Designing a minibinder against a cyanobacterial bis(5'-nucleosyl)-tetraphosphatase

A protein surface rich in arginine and lysine poses a chemical problem: its charged groups are well solvated, and a binder must compensate for the water it displaces. This site on bis(5'-nucleosyl)-tetraphosphatase (symmetrical) from Cyanobacteriota mixes such residues with serines, prolines, acids and aromatic rings.

Target sequence: MRDQVLTWLADNVPSSRLQHILRVEQMSVELAELHHLNAQQAAQAGLLHDLAKYFKPERLLQMARDNAIEVDPVCEAAPHLLHADVSAIVAQEQFGVKDEAVLEAIALHTLGREGMTPLSCVVFIADTIEPGRGDTPDLQALRNLSKQDLYKTVWLACDYSLKFLLESPRPIHQRMISTRNWAQQMSRKTTAKRESKTDCVNA

Starting minibinder, 79 residues: MAYSLMALVDLIDFLHEALRKAPLPEKHRPYAESPQALERAIERAFARRGITSEEEQIRALASLFEKDPVEALLEFIDS

In silico complex, binder last:
Amino acid sequence: MRDQVLTWLADNVPSSRLQHILRVEQMSVELAELHHLNAQQAAQAGLLHDLAKYFKPERLLQMARDNAIEVDPVCEAAPHLLHADVSAIVAQEQFGVKDEAVLEAIALHTLGREGMTPLSCVVFIADTIEPGRGDTPDLQALRNLSKQDLYKTVWLACDYSLKFLLESPRPIHQRMISTRNWAQQMSRKTTAKRESKTDCVNA
Amino acid sequence: MAYSLMALVDLIDFLHEALRKAPLPEKHRPYAESPQALERAIERAFARRGITSEEEQIRALASLFEKDPVEALLEFIDS
């Protein structure tokens, strides 16, 4: 499967996008291992996350409608936002992927979703902060945090992406905000549990 | 906009998107239809100018957004 996917990607995306995909695959595996998640699922989701990245807008819209994927007014105006959902369709139909956790991680990698699984969080994060994105202090801080606190990293990765989107002509999808706020709440619940355990001296 | 802080892969995506939305002369239409063709044209333009490091490549592409990115890009790859 991997060789078949790499051959297909070489014909369907630019070389720079292929290298990004390989870095997301590798970082997804590393984060999955650190967070005690399934590394094989992370590898598969990372490798397959951008299959539809360069599909034409008409094709993205048609495939979304044919597969009962919601096309809200934001996605209608900016069909590239559907590439994550359509990539999951391609993974299933073209490459025979049946693992629902992998397909969900692919579909959610751009916008996330409130309540998404830790596996989906890993792929979302890796897409945002993989080493090829740059070597700035902000990215270094996010990469260090990703090893320690998954939900706080999702929250701050959303903030990182939103800052660039606010200065861009591209629309901002409301689901990015929902993901960001959910991750912030989850981060606060995790911190509260840790402080409660500390206060409860063996205790 | 701080395009110089973007990853190279994202700058190429933005430039390709801009080409896809623009009316183009026939000789340039392949770049809107093939992101691989666009990437190769950009790489050749880097080579002609001696732009080799990723940091220099990002700055070169980011500067195209200081004006009309479609017109600037076509001039960049044609010259």
């Amino acid at each position: 499967m991997r060789d078949q996917v790499l051959t297909w990607l070489a014909d369907n995306v630019p070389s720079s996008r292929l290298q990004h995909i390989l870095r997301v695959e590798q970082m997804s595996v590393e984060l999955a291992e650190l967070h005690h998640l399934n590394a094989q699922q992370a590898a598969q989701a990372g490798l397959l996350h951008d299959l539809a990245k360069y599909f034409k807008p008409e094709r993205l819209l048609q495939m979304a409608r044919d597969n009962a994927i919601e096309v809200d007014p934001v996605c209608e105006a900016a069909p590239h936002l559907l590439h994550a959902d359509v990539s999951a369709i391609v993974a299933q139909e073209q490459f025979g992927v049946k693992d629902e956790a992998v397909l969900e991680a692919i579909a959610l990698h751009t916008l996330g979703r409130e309540g998404m699984t830790p596996l989906s969080c890993v792929v979302f994060i890796a897409d945002t902060i993989e080493p090829g994105r740059g070597d700035t202090p902000d990215l270094q801080a996010l990469r260090n945090l990703s090893k320690q606190d998954l939900y706080k990293t999702v929250w701050l990765a959303c903030d990182y992406s939103l800052k660039f989107l606010l200065e861009s002509p591209r629309p901002i999808h409301q689901r990015m905000i929902s993901t960001r706020n959910w991750a912030q709440q989850m981060s606060r619940k995790t911190t509260a549990k840790r402080e409660s355990k500390t206060d409860c001296v063996n205790a | 906009m701080a395009y110089s802080l973007m990853a190279l892969v994202d700058l190429i995506d933005f430039l390709h998107e801009a080409l896809r939305k623009a009316p183009l002369p026939e000789k340039h239409r392949p770049y809107a239809e093939s992101p691989q063709a666009l990437e190769r044209a950009i790489e050749r333009a880097f080579a002609r100018r001696g732009i080799t490091s990723e940091e220099e490549q990002i700055r070169a592409l980011a500067s195209l957004f200081e004006k009309d990115p479609v017109e600037a890009l076509l001039e960049f790859i044609d010259s």

All structures here are computed, and every verdict on binding is a prediction drawn from a modelled interface, not a measurement. Each variant is made from and compared with the parent, the best design so far. Residues belong to the binder unless marked as the target's.

1. What does M1L do at the binder's N-terminus? Prediction: It is neutral, and the parent stays. Methionine rests against target E167, whereas leucine only grazes it. R20 gains a hydrogen bond to the backbone of target Y54, but there is no net computed benefit.

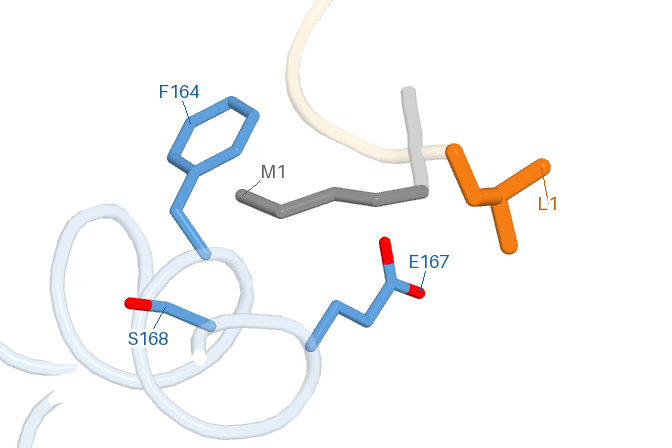
M1L near target F164, E167 and S168, with the old side chain gray, the new one orange and target residues blue. Each close-up shows one of several predicted models, with close polar atoms joined by dashes; only those that persist from model to model count as bonds in the text.

2. How does V9L/D10T/I12Y/E39Y compare with the parent? Prediction: It ranks far lower, with no reliable binding arrangement. In the parent, D10 in helix 1 forms salt bridges with target R17 and R133, while E39 in helix 3 hydrogen-bonds to target S15 and S16. Losing both carboxylates is a plausible cause, though the larger residues at 9 and 12 may contribute.

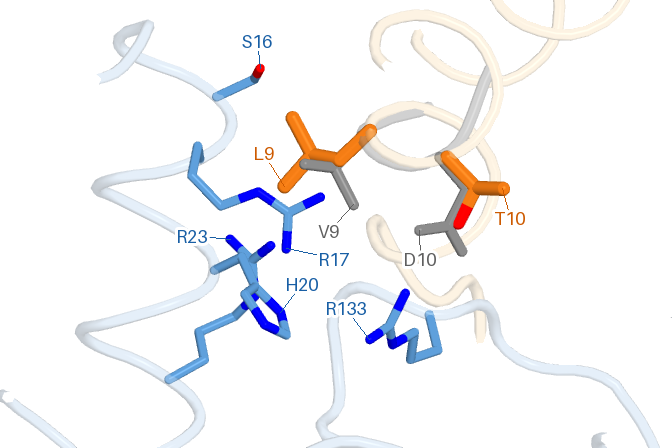
V9L and D10T laid onto the parent's pose, near target S16, R17 and R133.

3. What follows from I12R/F14R in helix 1? Prediction: The calculation strongly disfavors the pair and cannot place the binder confidently. The parent's I12 brushes target S16 and Y54, and F14 lies against target R170. Arginine at 14 could repel that like charge, but the two mutations are not separated here.

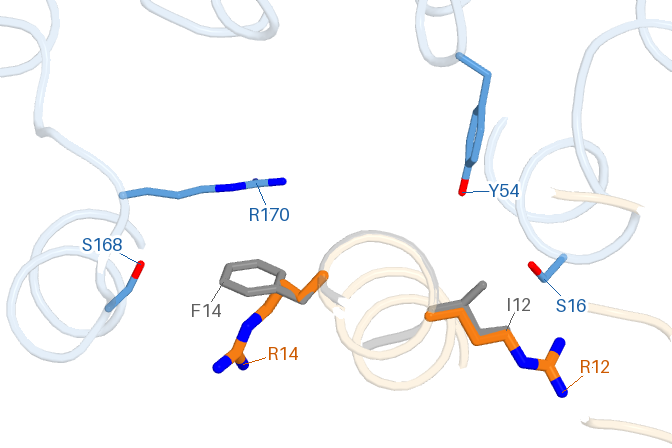
I12R/F14R on the parent's pose, with target S16, Y54, S168 and R170.

4. How does V9I/E39R fare? Prediction: Predicted affinity falls sharply, and no dependable complex emerges. V9, which touches target S16 and R17, grows by only one carbon. The charge reversal at 39 seems the likelier cause, since arginine cannot replace glutamate as a hydrogen-bond acceptor for the backbone of target S15 and S16.

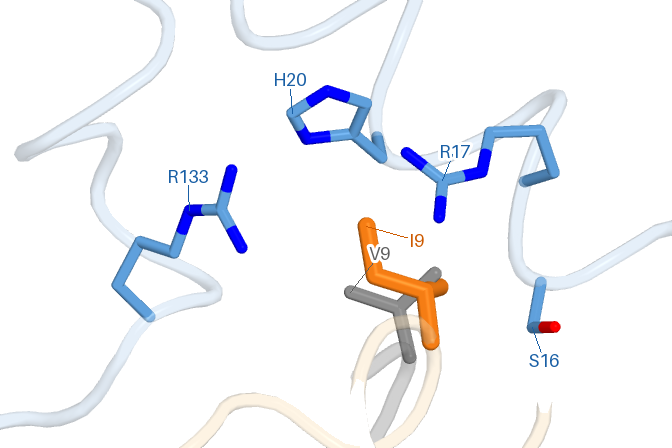
V9I beside target S16, R17, H20 and R133.

5. What is the effect of A2Y in the N-terminal loop? Prediction: The variant ranks about level with the parent and is not kept. Alanine scarcely reaches target F164 and E167, while tyrosine lies against both and against target S168. More contact need not improve a design, perhaps because ordering a loop has its own cost.

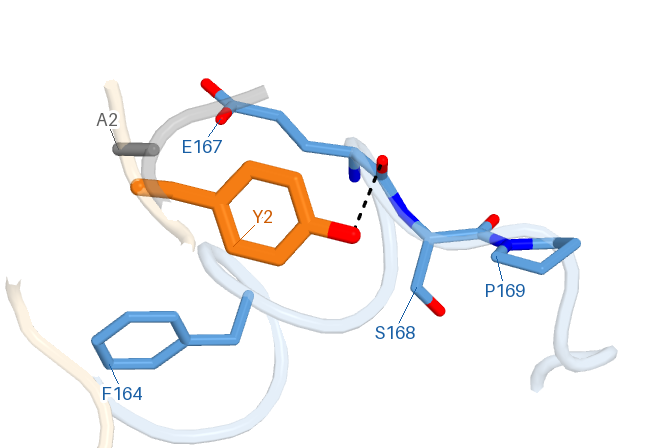
A2Y with target F164, E167, S168 and P169.

6. Where does V9Y/D13Y/F14H/E17D rank? Prediction: Far lower, without a trustworthy pose. The parent's D13 pairs with target R17 and K53 and hydrogen-bonds to target Y54, and E17 pairs with target R170. Tyrosine removes the charge at 13 and aspartate shortens the reach at 17, although any of the four mutations could share the blame.

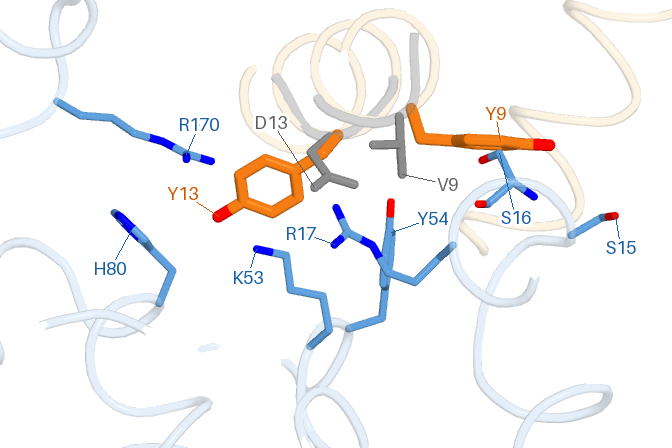
V9Y and D13Y overlaid on the parent's pose, near target S16, R17, K53 and Y54.

7. What happens with V9S/D13P? Prediction: The pair is strongly deleterious in the model, leaving the binder's placement uncertain. Serine offers less nonpolar surface where V9 meets target S16 and R17. Proline removes the carboxylate that bridges target R17 and K53 and, lacking a backbone NH, may also distort helix 1.

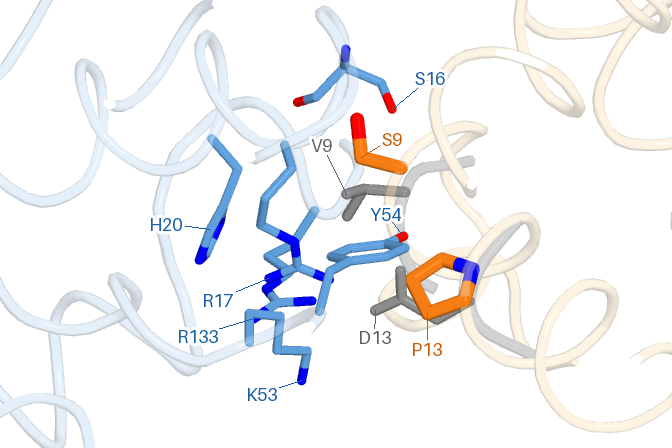
V9S/D13P set on the parent's pose, with target S16, R17, K53 and Y54.

8. How does the interface respond to F14E? Prediction: The modelled interaction gets weaker. Glutamate replaces the ring's packing against target R170 with a salt bridge, but E17 loses its own bridge to that arginine. The binder apparently trades one ion pair for another while giving up a nonpolar contact.

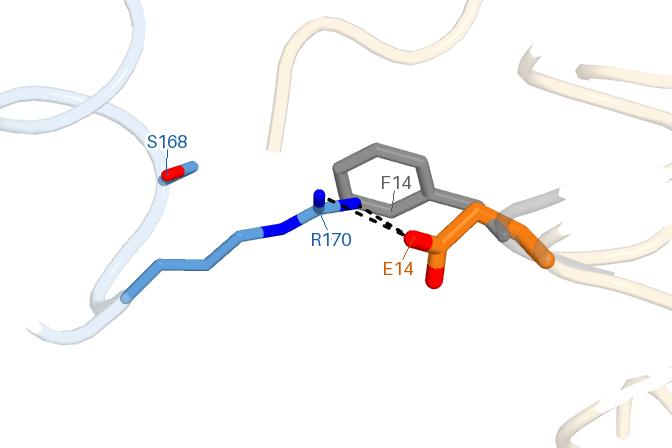
F14E beside target S168 and R170.

9. What comes of A7Y, in the loop before helix 1? Prediction: It is heavily disfavored by the calculation, which finds no convincing bound arrangement. Alanine's methyl group sits against target R133. This is the only mutation, and a reasonable inference is that the space cannot hold an aromatic ring.

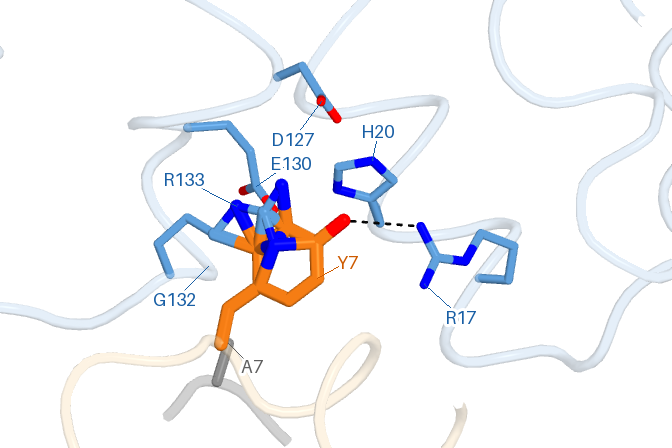
A7Y among target R17, H20, G132 and R133.

10. What does H16F do in helix 1? Prediction: Predicted affinity rises greatly, and the variant becomes the parent. Both rings contact target Y54, but the less polar phenylalanine is probably easier to bury there. R20 also gains contact with target K56 and a hydrogen bond to the backbone of target Y54. That bond appears without benefit in variant 1, so it is unlikely to explain the gain alone.

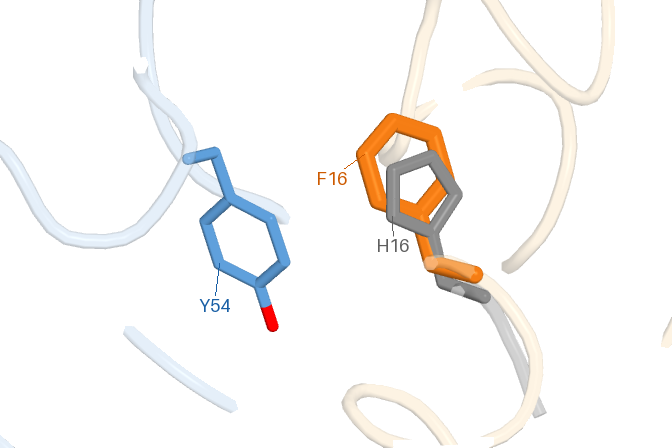
H16F next to target Y54.

11. How does I12Q/F14L fare on the parent carrying F16? Prediction: It ranks higher, and both mutations are carried forward. Glutamine turns a glancing contact with target S16 into a hydrogen bond, while leucine preserves packing against target R170. D10 loses its salt bridge to target R17. Neither mutation can be credited separately, but position 14 evidently need not be aromatic.

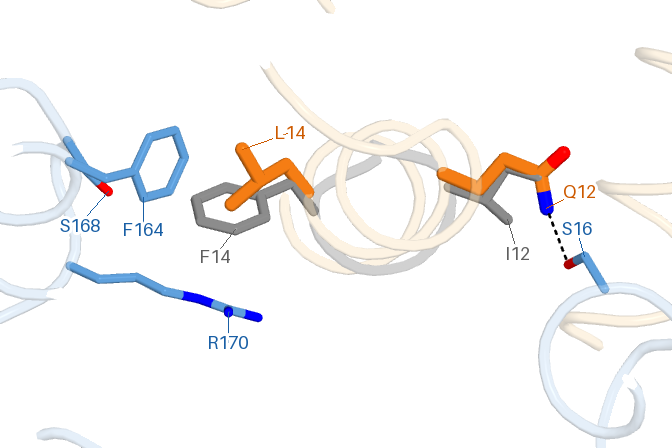
I12Q/F14L with target S16, F164, S168 and R170.

12. What is the result of P35M/E39Y in helix 3? Prediction: The variant ranks far lower and has no well-defined pose. In the parent, P35 nestles against target P14 and Y54, and E39 hydrogen-bonds to target S15 and S16. Two bulkier residues may spoil both the close fit and the polar network.

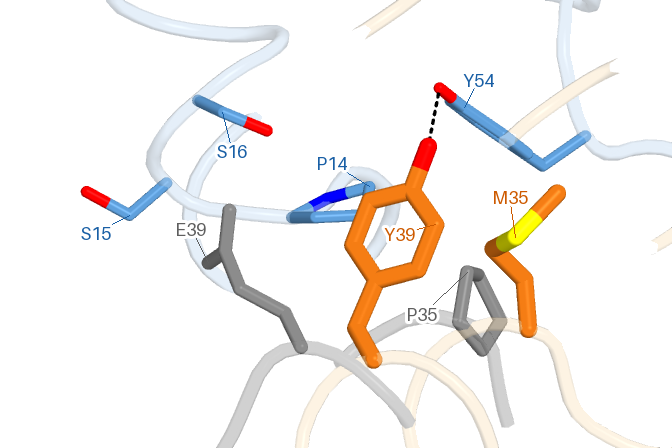
P35M/E39Y near target P14, S15, S16 and Y54.

13. How does the calculation treat Y3F/D10F? Prediction: It strongly disfavors the variant, giving no reliable complex. Y3 only skims target P169, whereas D10 holds a salt bridge with target R133. Replacing that acid with a large hydrophobic ring is the more likely cause, though it is not tested alone.

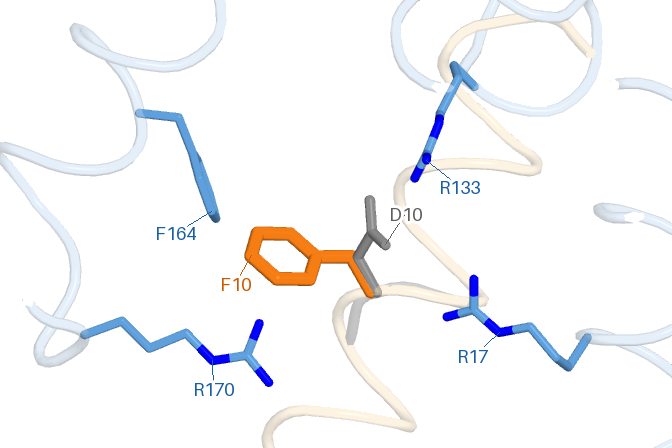
D10F laid onto the parent's pose, with target R17, R133, F164 and R170.

14. What follows from D13E/E39S? Prediction: The modelled interaction gets much weaker. E13 keeps the bridges to target R17 and K53 and adds one to target R170, but loses its hydrogen bond and packing with target Y54. S39 makes none of glutamate's bonds to target S15 and S16. Elsewhere, R20 shifts from target Y54 and K56 to target P57, and M6 leaves target F164. An extra ion pair apparently cannot offset these losses.

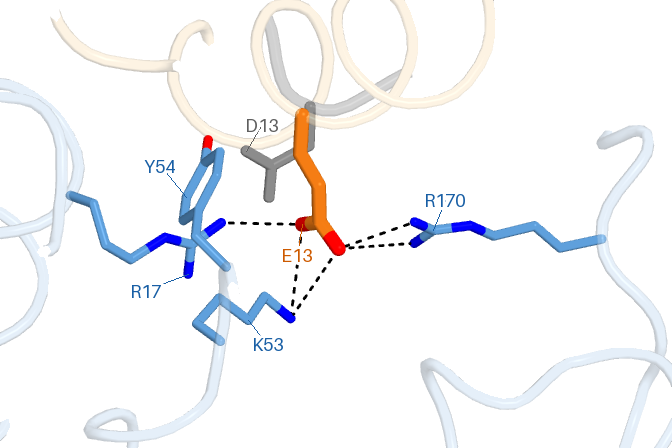
D13E among target R17, K53, Y54 and R170.

15. Where does Q36F/E39S rank? Prediction: Far below the parent. F36 spreads across target residues A10 to P14 but gives up glutamine's hydrogen bond to the backbone of target D11. S39 touches only target P14, and D13 and R20 each lose a contact with target Y54. The E39S shared with variant 14 suggests that the bonds to the target's serines matter, although neither variant isolates it.

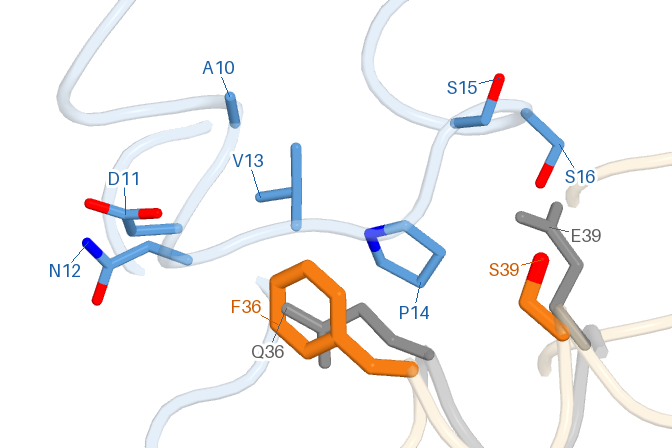
Q36F/E39S along target residues A10 to S16.

16. What is the effect of L19A in helix 1? Prediction: It is expected to be strongly deleterious, and the binder has no assured placement. L19 makes no persistent contact with the target, so contacts do not explain the result. The leucine may instead support the binder's own fold.

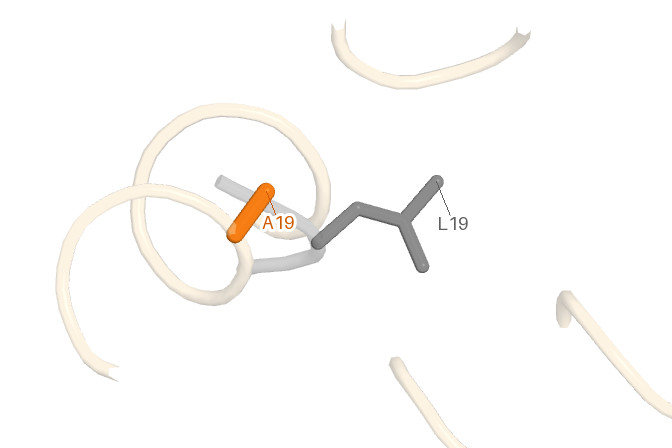
L19A on the parent's pose, with no target residue close enough to draw.

17. How does Y3E/L14R/F16H/E17L compare with the parent? Prediction: Predicted affinity drops steeply, with no credible pose. The variant undoes the beneficial H16F beside target Y54, removes the acid paired with target R170, and puts a positive charge where L14 meets that arginine. Each could contribute, as could the change at Y3, which lightly touches target P169.

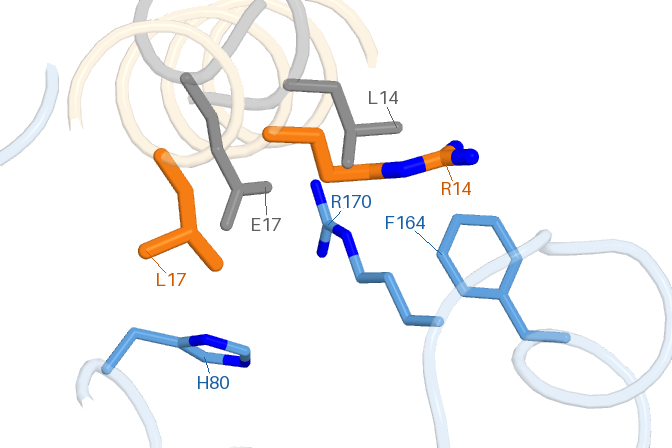
L14R and E17L near target H80, F164 and R170.

18. What happens with A2I/L5Q/Q12R/R49K? Prediction: The calculation favors this set, and it is kept. I2 packs against target F164 and E167, replacing alanine's backbone hydrogen bond to the latter. Q5 hydrogen-bonds to target K163 and touches target F164, where leucine has no lasting contact. R12 gives up the bond to target S16, K49 stays off the interface, and V9 and D13 lose packing against target R17 and Y54, respectively. The loop's new contacts plausibly outweigh the losses, but no mutation is isolated.

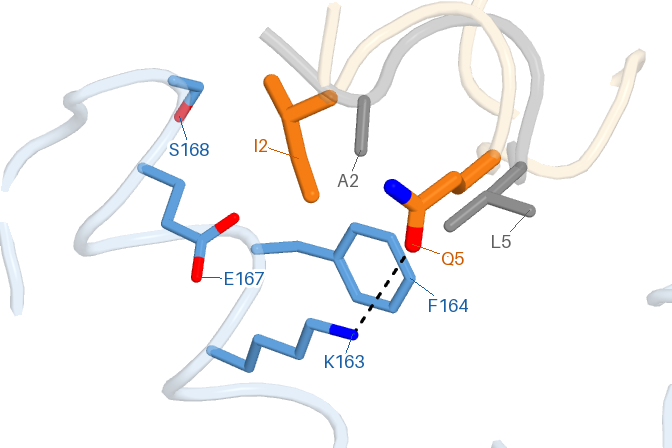
A2I and L5Q beside target K163, F164, E167 and S168.

The best design overall is variant 18, which carries A2I/L5Q/I12R/F14L/H16F/R49K relative to the start. It ranks far higher than the starting design, and its interface is predicted with confidence.

Final sequence: MIYSQMALVDLRDLLFEALRKAPLPEKHRPYAESPQALERAIERAFARKGITSEEEQIRALASLFEKDPVEALLEFIDS

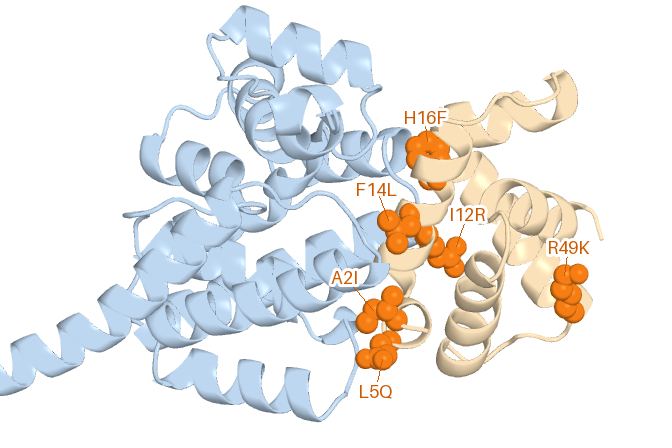
The whole final complex, with the target pale blue, the binder pale orange and side chains that differ from the start as orange spheres.

The predictions favor a binder with well-placed acids: D10 facing target R133, D13 reaching target R17, K53 and Y54, and E39 bonding to target S15 and S16. Every variant altering one of them ranks far lower, though always with other mutations present. Nonpolar side chains are favored alongside these acids, most clearly phenylalanine at 16 against target Y54, with leucine or phenylalanine at 14 against target R170 and a small alanine at 7. R20, P35 and Q36 add backbone hydrogen bonds or close packing, while I2 and Q5 engage the patch around target F164.

The calculations argue against charge at 14, a bulky ring at 7, shortening or reversing the acid at 39, and trimming L19 to alanine. Position 12 is more permissive, accepting isoleucine, glutamine or arginine in successive parents. Added contacts or salt bridges bring no assured computed gain, especially when existing hydrogen bonds and packing are lost in the exchange.